Interviewer: What surface does the binder cover?

Designer: A mostly helical face of a Thiothrix terminase, possibly a single domain of it, where aromatic and aliphatic side chains lie among charged ones. The binder, a 79-residue miniprotein, lays its second and third helices across it.

Interviewer: Here is the target: MLSPAAQHRQQHDVQLQVQREQATHDAPIVAPVSEEHAAGNDYRLMRIRLDDDARRLASIRSRDRANQMKHSILPHYWNYCSAVISRNTTKPDSVITRVCIWCFDIGEISNGLLLAEFALGRYLTKPDGYRHTQSPAGFKRNLAEILAETLADTVLKNQTPHSAANHLWHLMELVKQHDITDHINAKLHRAYAMAVVSTDPATAIQHYTESERLRPLASNRKVISRLEKQKEIRHETE

And the starting binder: DDDDDDDDDDDDDDDDWSDEIKSQANFALAFLRYLKRRFADFDPKGVDPDEAKSFAKRMYFFVNNYAEFFRLAYEYLNL

Predicted starting complex, target first:
């Protein structure tokens, strides 16, 4: 059981981790562009723009201000993303990956999920598979983990969960086929439970319970107990 | 010369949309075409049943929960 001071330190540590992860999202891609890794000249040109935009974002010390600038940066990539999706290639694409991450960083989750469906969805052409199963350059986590944690942490930090429920559900279904850590999966389930608790307490209980199974937390157990008690009272008064 | 009834200003509504909005709308449309191809290529006998179920669930929620995004793209393209 954590004291109030320990709970405050834990919340502060989570906020610091989110800030450090955001800095990784804004760092230029360190690996050089290679003919073996690039699809063609349009990829090379977009990598030059991407690395330049990332350098500009990295020079901004406030992550909130860096994220605000992404709103003016992202539209420059839509034509490229449209072309990549239209070609339906199976090669990994670092521009698609980074644009997807930046969408999630700024709360443009619908755009991000369009890219995530392309990037993480099974592509069903021969050979069959997934475009992105390995960690992008500069990241310890794969794309599924990066997106899942970014969205879950945003919802848990801001506690504005009801508008996020459909986005969380969509991402959870999409990442089921990918290898993500129990820690990140627990965050997803907790964020989703919080997002639906006011409208569907039974579903929220299921997801708090799964989050507790993956990563035990006293706060999960407290919420589960409260919701189960409220369920019993409602049945008695019907 | 009364060629002023040329009505070249019929395109003003299209010109009012920023290049950013046009690019966003075209991206949404490119993705819709991608989904249509995915759906046309979908063969329930040829895919893993769990993947097929997940795909169907995601498409159902996608259509119902992203409609506003695609409605904006539709309005732009219908001009």
């Amino acid at each position: 059981m954590l004291s109030p001071a320990a709970q405050h330190r834990q919340q502060h540590d989570v906020q610091l981790q989110v800030q450090r992860e955001q800095a990784t999202h804004d760092a230029p891609i360190v690996a050089p562009v290679s003919e073996e890794h690039a699809a063609g000249n349009d990829y090379r040109l977009m990598r030059i723009r991407l690395d330049d935009d990332a350098r500009r974002l990295a020079s901004i010390r406030s992550r909130d201000r860096a994220n605000q600038m992404k709103h003016s940066i992202l539209p420059h990539y839509w034509n490229y993303c449209s072309a990549v999706i239209s070609r339906n290639t199976t090669k990994p694409d670092s521009v698609i990956t980074r644009v997807c991450i930046w969408c999630f960083d700024i709360g443009e989750i619908s755009n991000g999920l369009l890219l995530a469906e392309f990037a993480l969805g099974r592509y069903l052409t021969k050979p069959d598979g997934y475009r992105h199963t390995q960690s992008p350059a500069g990241f310890k986590r794969n794309l599924a983990e990066i997106l899942a944690e970014t969205l879950a942490d945003t919802v848990l930090k801001n506690q504005t969960p009801h508008s996020a429920a459909n986005h969380l559900w969509h991402l959870m279904e999409l990442v089921k086929q990918h290898d993500i850590t129990d820690h990140i999966n627990a965050k997803l389930h907790r964020a989703y439970a919080m997002a639906v608790v006011s409208t569907d307490p039974a579903t929220a209980i299921q997801h708090y319970t799964e989050s507790e199974r993956l990563r035990p937390l006293a706060s999960n157990r407290k919420v589960i107990s409260r919701l189960e008690k409220q369920k019993e009272i409602r049945h008695e008064t019907e | 010369d009364d060629d002023d009834d040329d009505d070249d200003d019929d395109d003003d509504d299209d010109d009012d949309w920023s290049d950013e909005i046009k690019s966003q709308a075209n991206f949404a449309l490119a993705f819709l075409r991608y989904l249509k191809r995915r759906f046309a290529d979908f063969d329930p006998k040829g895919v893993d049943p769990d993947e097929a179920k997940s795909f169907a669930k995601r498409m159902y929620f996608f259509v119902n929960n992203y409609a506003e995004f695609f409605r904006l793209a539709y309005e732009y393209l219908n001009l």

What is the evidence?

Designer: Every structure and every effect on binding is a computed judgment of a modelled interface, not a measurement.

Interviewer: Take the binder's glutamate 20 to methionine, in helix 2.

Designer: That mutant underperforms the starting design in silico. Both side chains rest on the target's Pro75, so the contacts don't explain the loss.

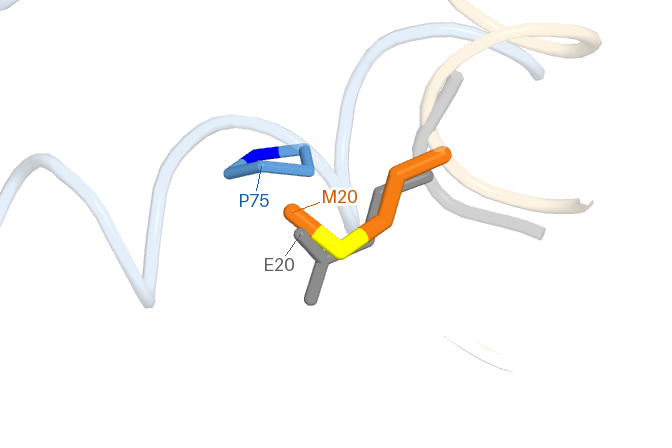
Glutamate 20 to methionine beside Pro75, with the old side chain gray, the new one orange and target residues blue. These views use one predicted model apiece and draw its polar contacts as dashes; only those that persist from model to model count as bonds in the text.

Interviewer: Phenylalanine 62 to asparagine, in helix 3?

Designer: It underperforms too. Phe62 lies against the target's Leu114 and His170, and the mutant has no reliable placement. A small amide probably cannot replace that nonpolar cover.

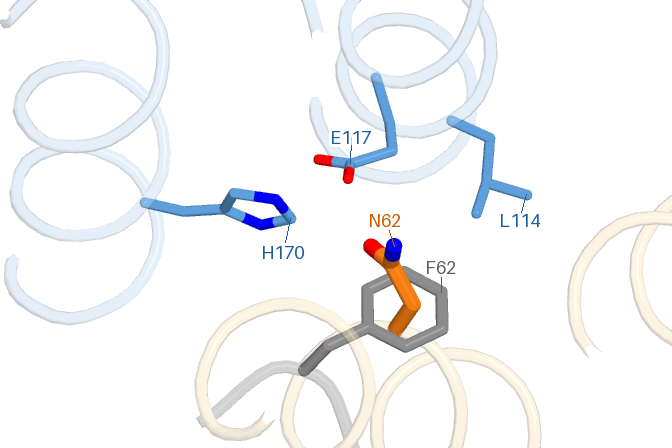
Phenylalanine 62 to asparagine, with the target's Leu114, Glu117 and His170.

Interviewer: Arginine 58 to glutamine, on the same helix?

Designer: It underperforms badly in silico. Arg58 forms a salt bridge with the target's Glu117 and lies along His170, Glu173 and Leu174. Glutamine lacks its charge and reach, which may be why the docking becomes uncertain.

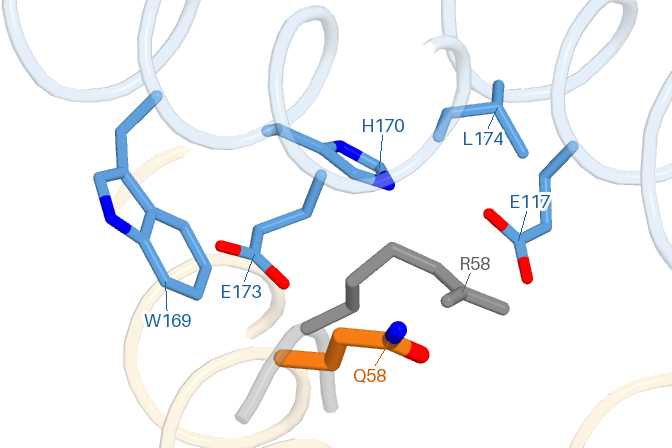
Arginine 58 to glutamine, with the target's Glu117, His170, Glu173 and Leu174.

Interviewer: What about glutamine 24 to valine, glutamate 51 to leucine and tyrosine 66 to glutamine together?

Designer: The combination underperforms, so the starting design remains the current lead. Gln24 originally hydrogen-bonds to the target's Trp78 and Asn111, while in helix 3 Glu51 meets Arg122 and Tyr66 meets Ser110 and His167. No dependable pose emerges, and no single substitution can be blamed.

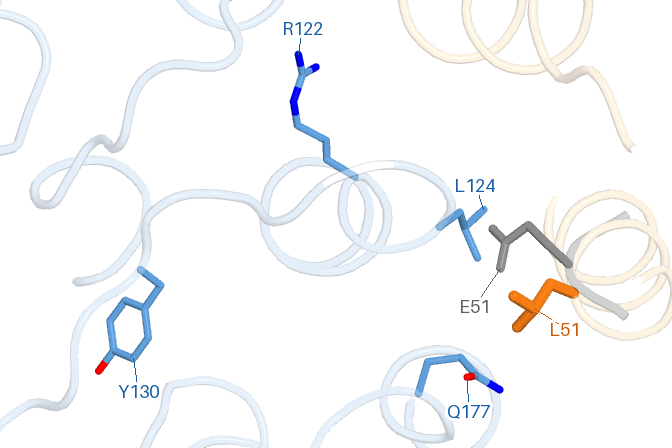
Glutamate 51 to leucine, with the target's Arg122, Leu124 and Gln177.

Interviewer: Asparagine 65 to tyrosine, in helix 3?

Designer: This one outperforms in silico and becomes the current lead. Asn65 hydrogen-bonds to the target's Asn166, whereas tyrosine spreads over Ser110, Leu113, His167 and His170, hydrogen-bonding to the last. That broader coverage seems to outweigh a few contacts lost along helix 2.

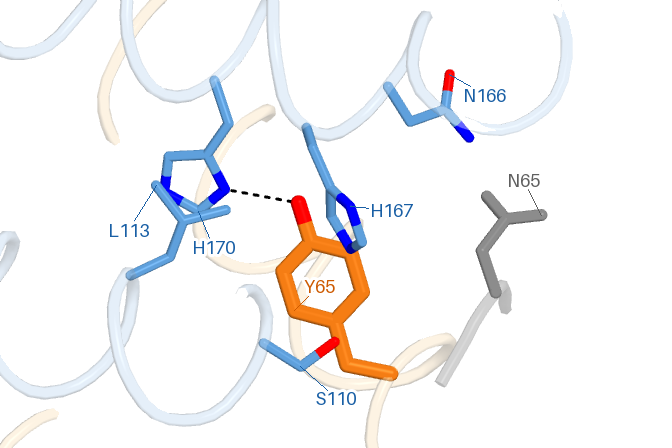
Asparagine 65 to tyrosine near the target's Leu113, Asn166 and His170, with the old binder overlaid on the new pose.

Interviewer: And arginine 58 to tyrosine?

Designer: The mutant underperforms the current lead by a wide margin. With the arginine's salt bridge to the target's Glu117 removed, the binder has no convincing placement. Bulk apparently cannot stand in for a flexible, positive side chain.

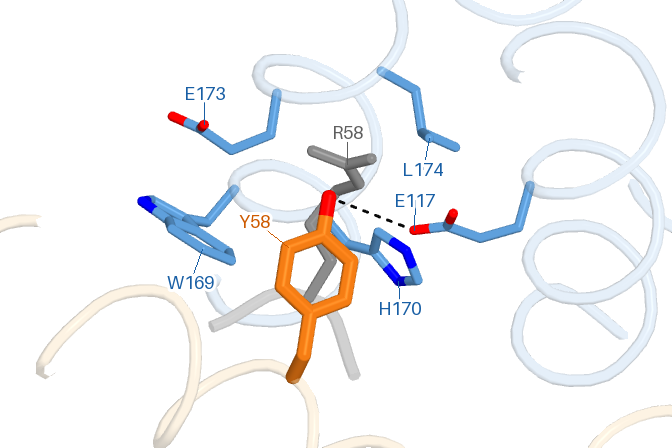
Arginine 58 to tyrosine, with the target's Glu117, Trp169 and Glu173.

Interviewer: Serine 54 to glycine, in helix 3?

Designer: In silico, it underperforms. Ser54 hydrogen-bonds to the target's Glu173, which glycine only grazes. Glycine may also loosen the helix.

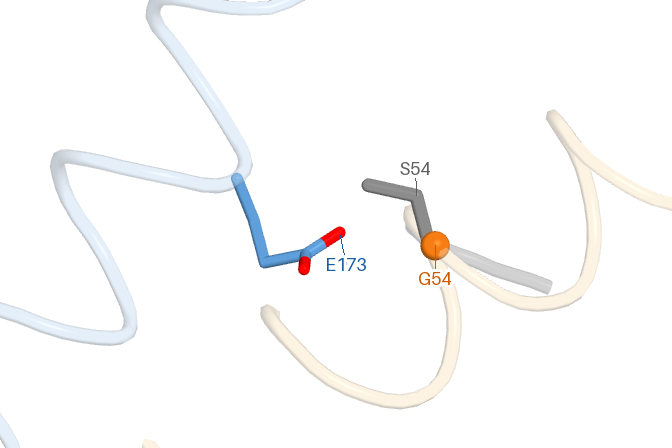
Serine 54 to glycine, beside the target's Glu173.

Interviewer: Phenylalanine 27 to glutamine, in helix 2?

Designer: It underperforms heavily. Phe27 sits in a largely hydrophobic patch including the target's Trp78, Cys81, Ile85, Leu114 and Leu115. Burying an amide there is probably costly, and the mutant's pose is unresolved.

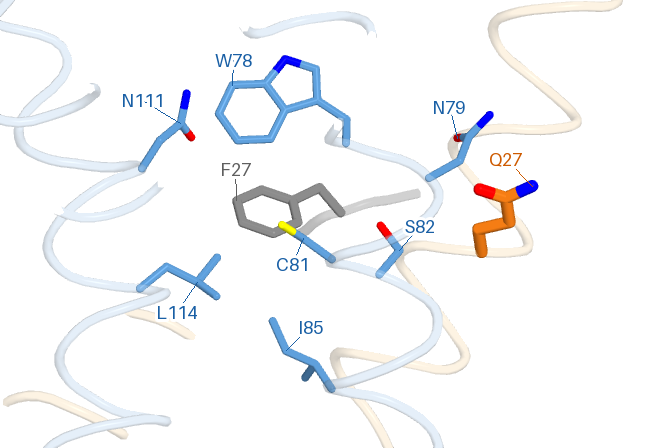
Phenylalanine 27 to glutamine near the target's Trp78, Ile85 and Leu114, with the mutant overlaid on the earlier pose.

Interviewer: How about tyrosine 34 to glutamine and arginine 38 to valine in helix 2, plus phenylalanine 42 to alanine in the following loop?

Designer: They perform about level with the current lead and are not kept. Gln34 gives up the tyrosine's packing on the target's Ile85, Asn88 and Phe118. Val38 meets Leu124 as the arginine does, and position 42 only skims the target either way. New hydrogen bonds from the binder's Asn26 to Asn79 and Ser82 may compensate.

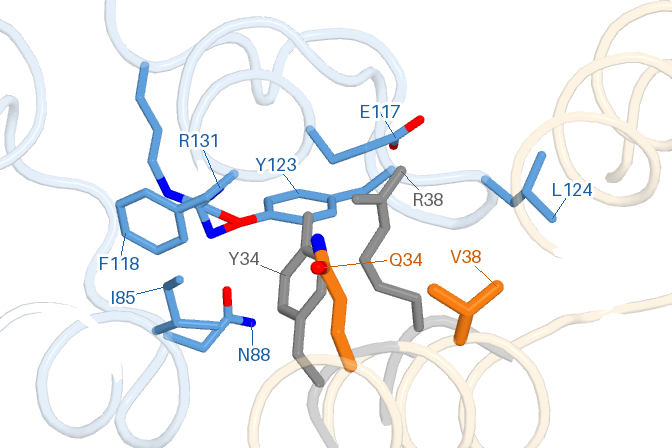
Tyrosine 34 to glutamine and arginine 38 to valine, with the target's Ile85, Phe118 and Leu124.

Interviewer: Phenylalanine 61 to leucine, in helix 3?

Designer: It makes no real difference in silico, so Phe61 stays. Leucine reaches the same target residues, Asn166, Trp169 and His170, suggesting that the ring is dispensable.

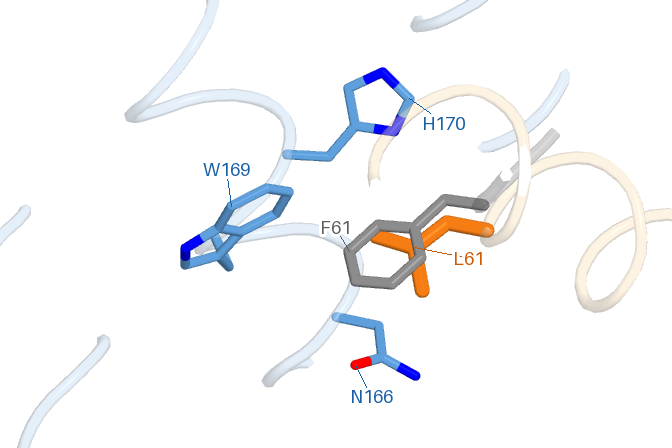
Phenylalanine 61 to leucine, with the target's Asn166, Trp169 and His170.

Interviewer: Phenylalanine 27 to leucine?

Designer: The mutant outperforms and takes over as the current lead. Leucine keeps the target's Trp78, Cys81 and Leu114, loses Ile85, Asn111 and Leu115, and adds a backbone hydrogen bond to Ser82. Nearby, the binder's Glu20 regains Pro75 and Gln24 hydrogen-bonds to Trp78. A smaller side chain that is still hydrophobic may seat the helix better.

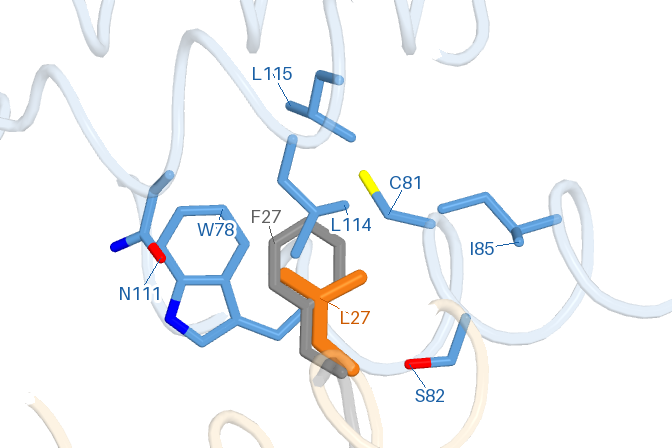
Phenylalanine 27 to leucine, with the target's Trp78, Cys81, Ser82 and Leu114.

Interviewer: Arginine 38 to methionine, phenylalanine 39 to leucine and phenylalanine 69 to tyrosine?

Designer: Together they outperform in silico, and all are carried forward. In helix 2, Met38 trades the arginine's salt bridge with the target's Glu117 and hydrogen bond to the Arg122 backbone for packing on Tyr123. Position 39 has no lasting contact either way. In helix 3, Tyr69 hydrogen-bonds to Asn111, where phenylalanine has no steady partner. The binder's Lys57 also gains a salt bridge with Glu173. The credit cannot be divided.

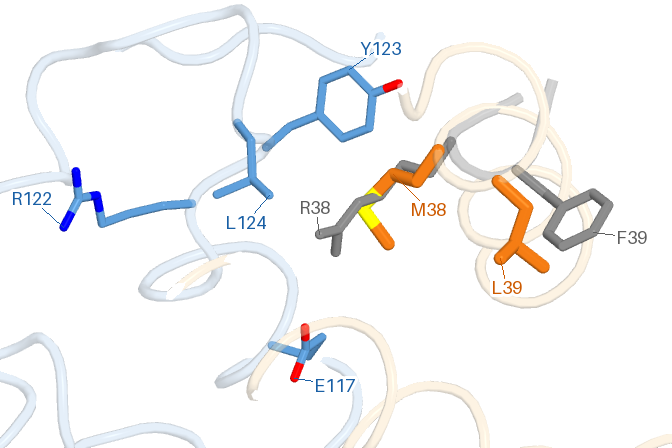
Arginine 38 to methionine and phenylalanine 39 to leucine, with the target's Glu117, Arg122 and Tyr123.

Interviewer: Aspartate 41 to tyrosine, at the end of helix 2?

Designer: It underperforms sharply. Asp41 merely brushes the target's Thr125, and tyrosine finds no stable partner. Some helix 3 packing slips, but the contacts don't account for so large a drop.

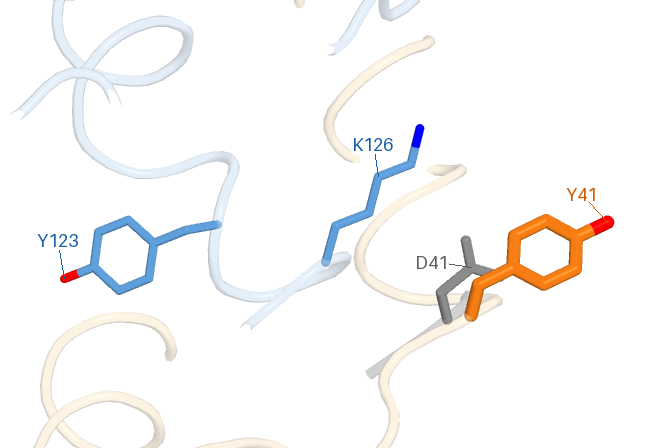
Aspartate 41 to tyrosine, with the target's Tyr123 and Lys126.

Interviewer: Glutamate 20 to alanine, glutamine 24 to leucine and lysine 57 to arginine?

Designer: In silico, this mutant underperforms severely. Glu20 loses the target's Pro75, Gln24 loses Trp78, and Lys57 loses Trp169 and its salt bridge with Glu173. The binder shifts, and none of the replacements holds a contact. Which one triggers the move is unclear.

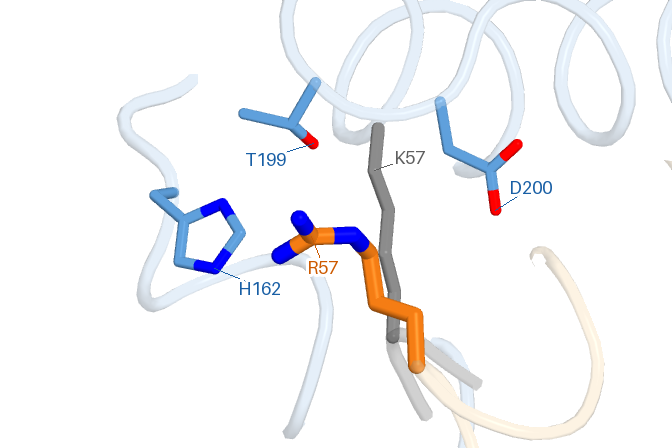
Lysine 57 to arginine near the target's His162, Thr199 and Asp200, with the old binder overlaid on the new pose.

Interviewer: Serine 23 to glycine, in helix 2?

Designer: The result underperforms the current lead. Ser23 leans on the target's Trp78, while glycine hardly reaches it. Lost packing and a floppier helix are both plausible causes.

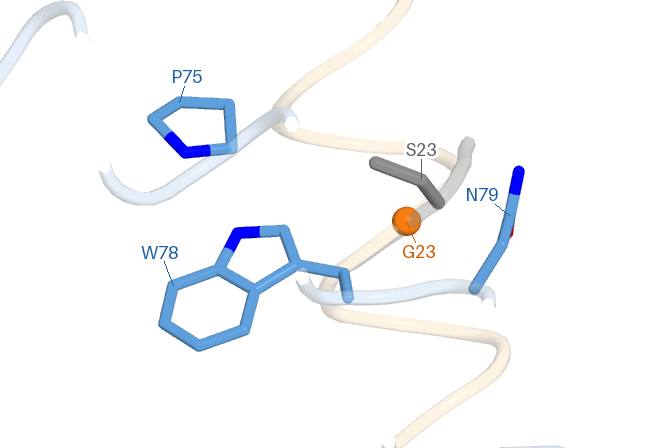
Serine 23 to glycine, with the target's Pro75, Trp78 and Asn79.

Interviewer: Aspartate 50 to threonine, arginine 58 to glutamine and tyrosine 65 to asparagine, all in helix 3?

Designer: They underperform by a long way in silico, leaving no trustworthy pose. Asp50 only skims the target's Gln177, but Arg58 pairs with Glu117 and Tyr65 now rests on Asn166. Gln58 alone is very damaging in the starting design, so it is a likely contributor, as is undoing the favorable tyrosine.

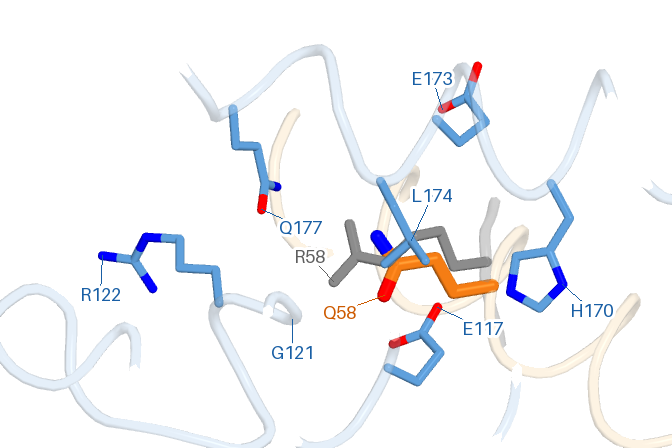
Arginine 58 to glutamine, with the target's Glu117, His170, Glu173 and Leu174.

Interviewer: Lysine 53 to asparagine, on that helix?

Designer: Performance is essentially unchanged, and Lys53 stays. Neither side chain engages the target consistently.

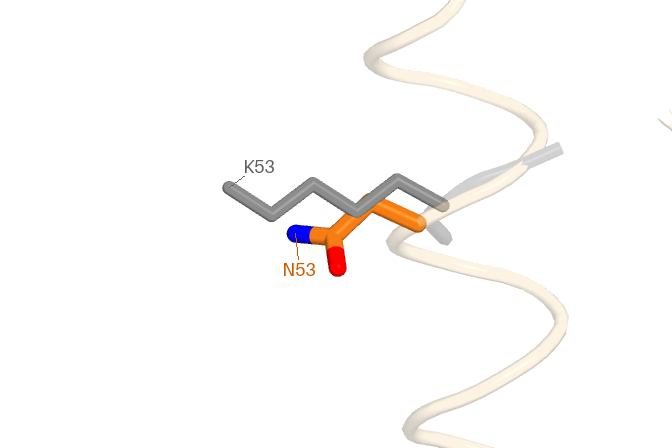
Lysine 53 to asparagine, with no target residue close enough to draw.

Interviewer: Which design comes out best overall?

Designer: The one carrying Leu27, Met38, Leu39, Tyr65 and Tyr69. It far outperforms the starting design in silico, with a confidently predicted interface.

Its sequence is: DDDDDDDDDDDDDDDDWSDEIKSQANLALAFLRYLKRMLADFDPKGVDPDEAKSFAKRMYFFVNYYAEYFRLAYEYLNL

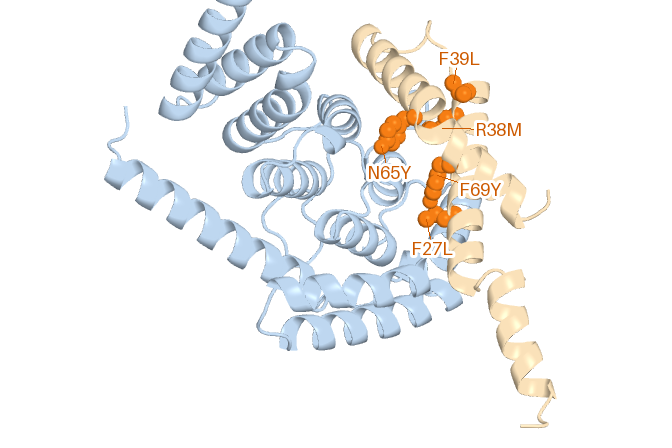
The final complex, with the target pale blue, the binder pale orange and side chains that differ from the start as orange spheres.

Interviewer: So what does this target want from a binder?

Designer: On helix 3, the predictions favor arginine at 58, paired with the target's Glu117, and nonpolar bulk at 62 over Leu114 and His170. They prefer tyrosine to asparagine at 65, and accept phenylalanine or leucine at 61 against Trp169. On helix 2 they want a hydrophobe at 27 beside Trp78 and Cys81, leucine more than phenylalanine. Serines at 23 and 54 are worth keeping for Trp78 and Glu173, while Met38, Leu39 and Tyr69 are supported only as a set. The predictions argue against amides at 27 or 62, glycine at 23 or 54, methionine at 20, tyrosine at 41, and giving up the arginine at 58.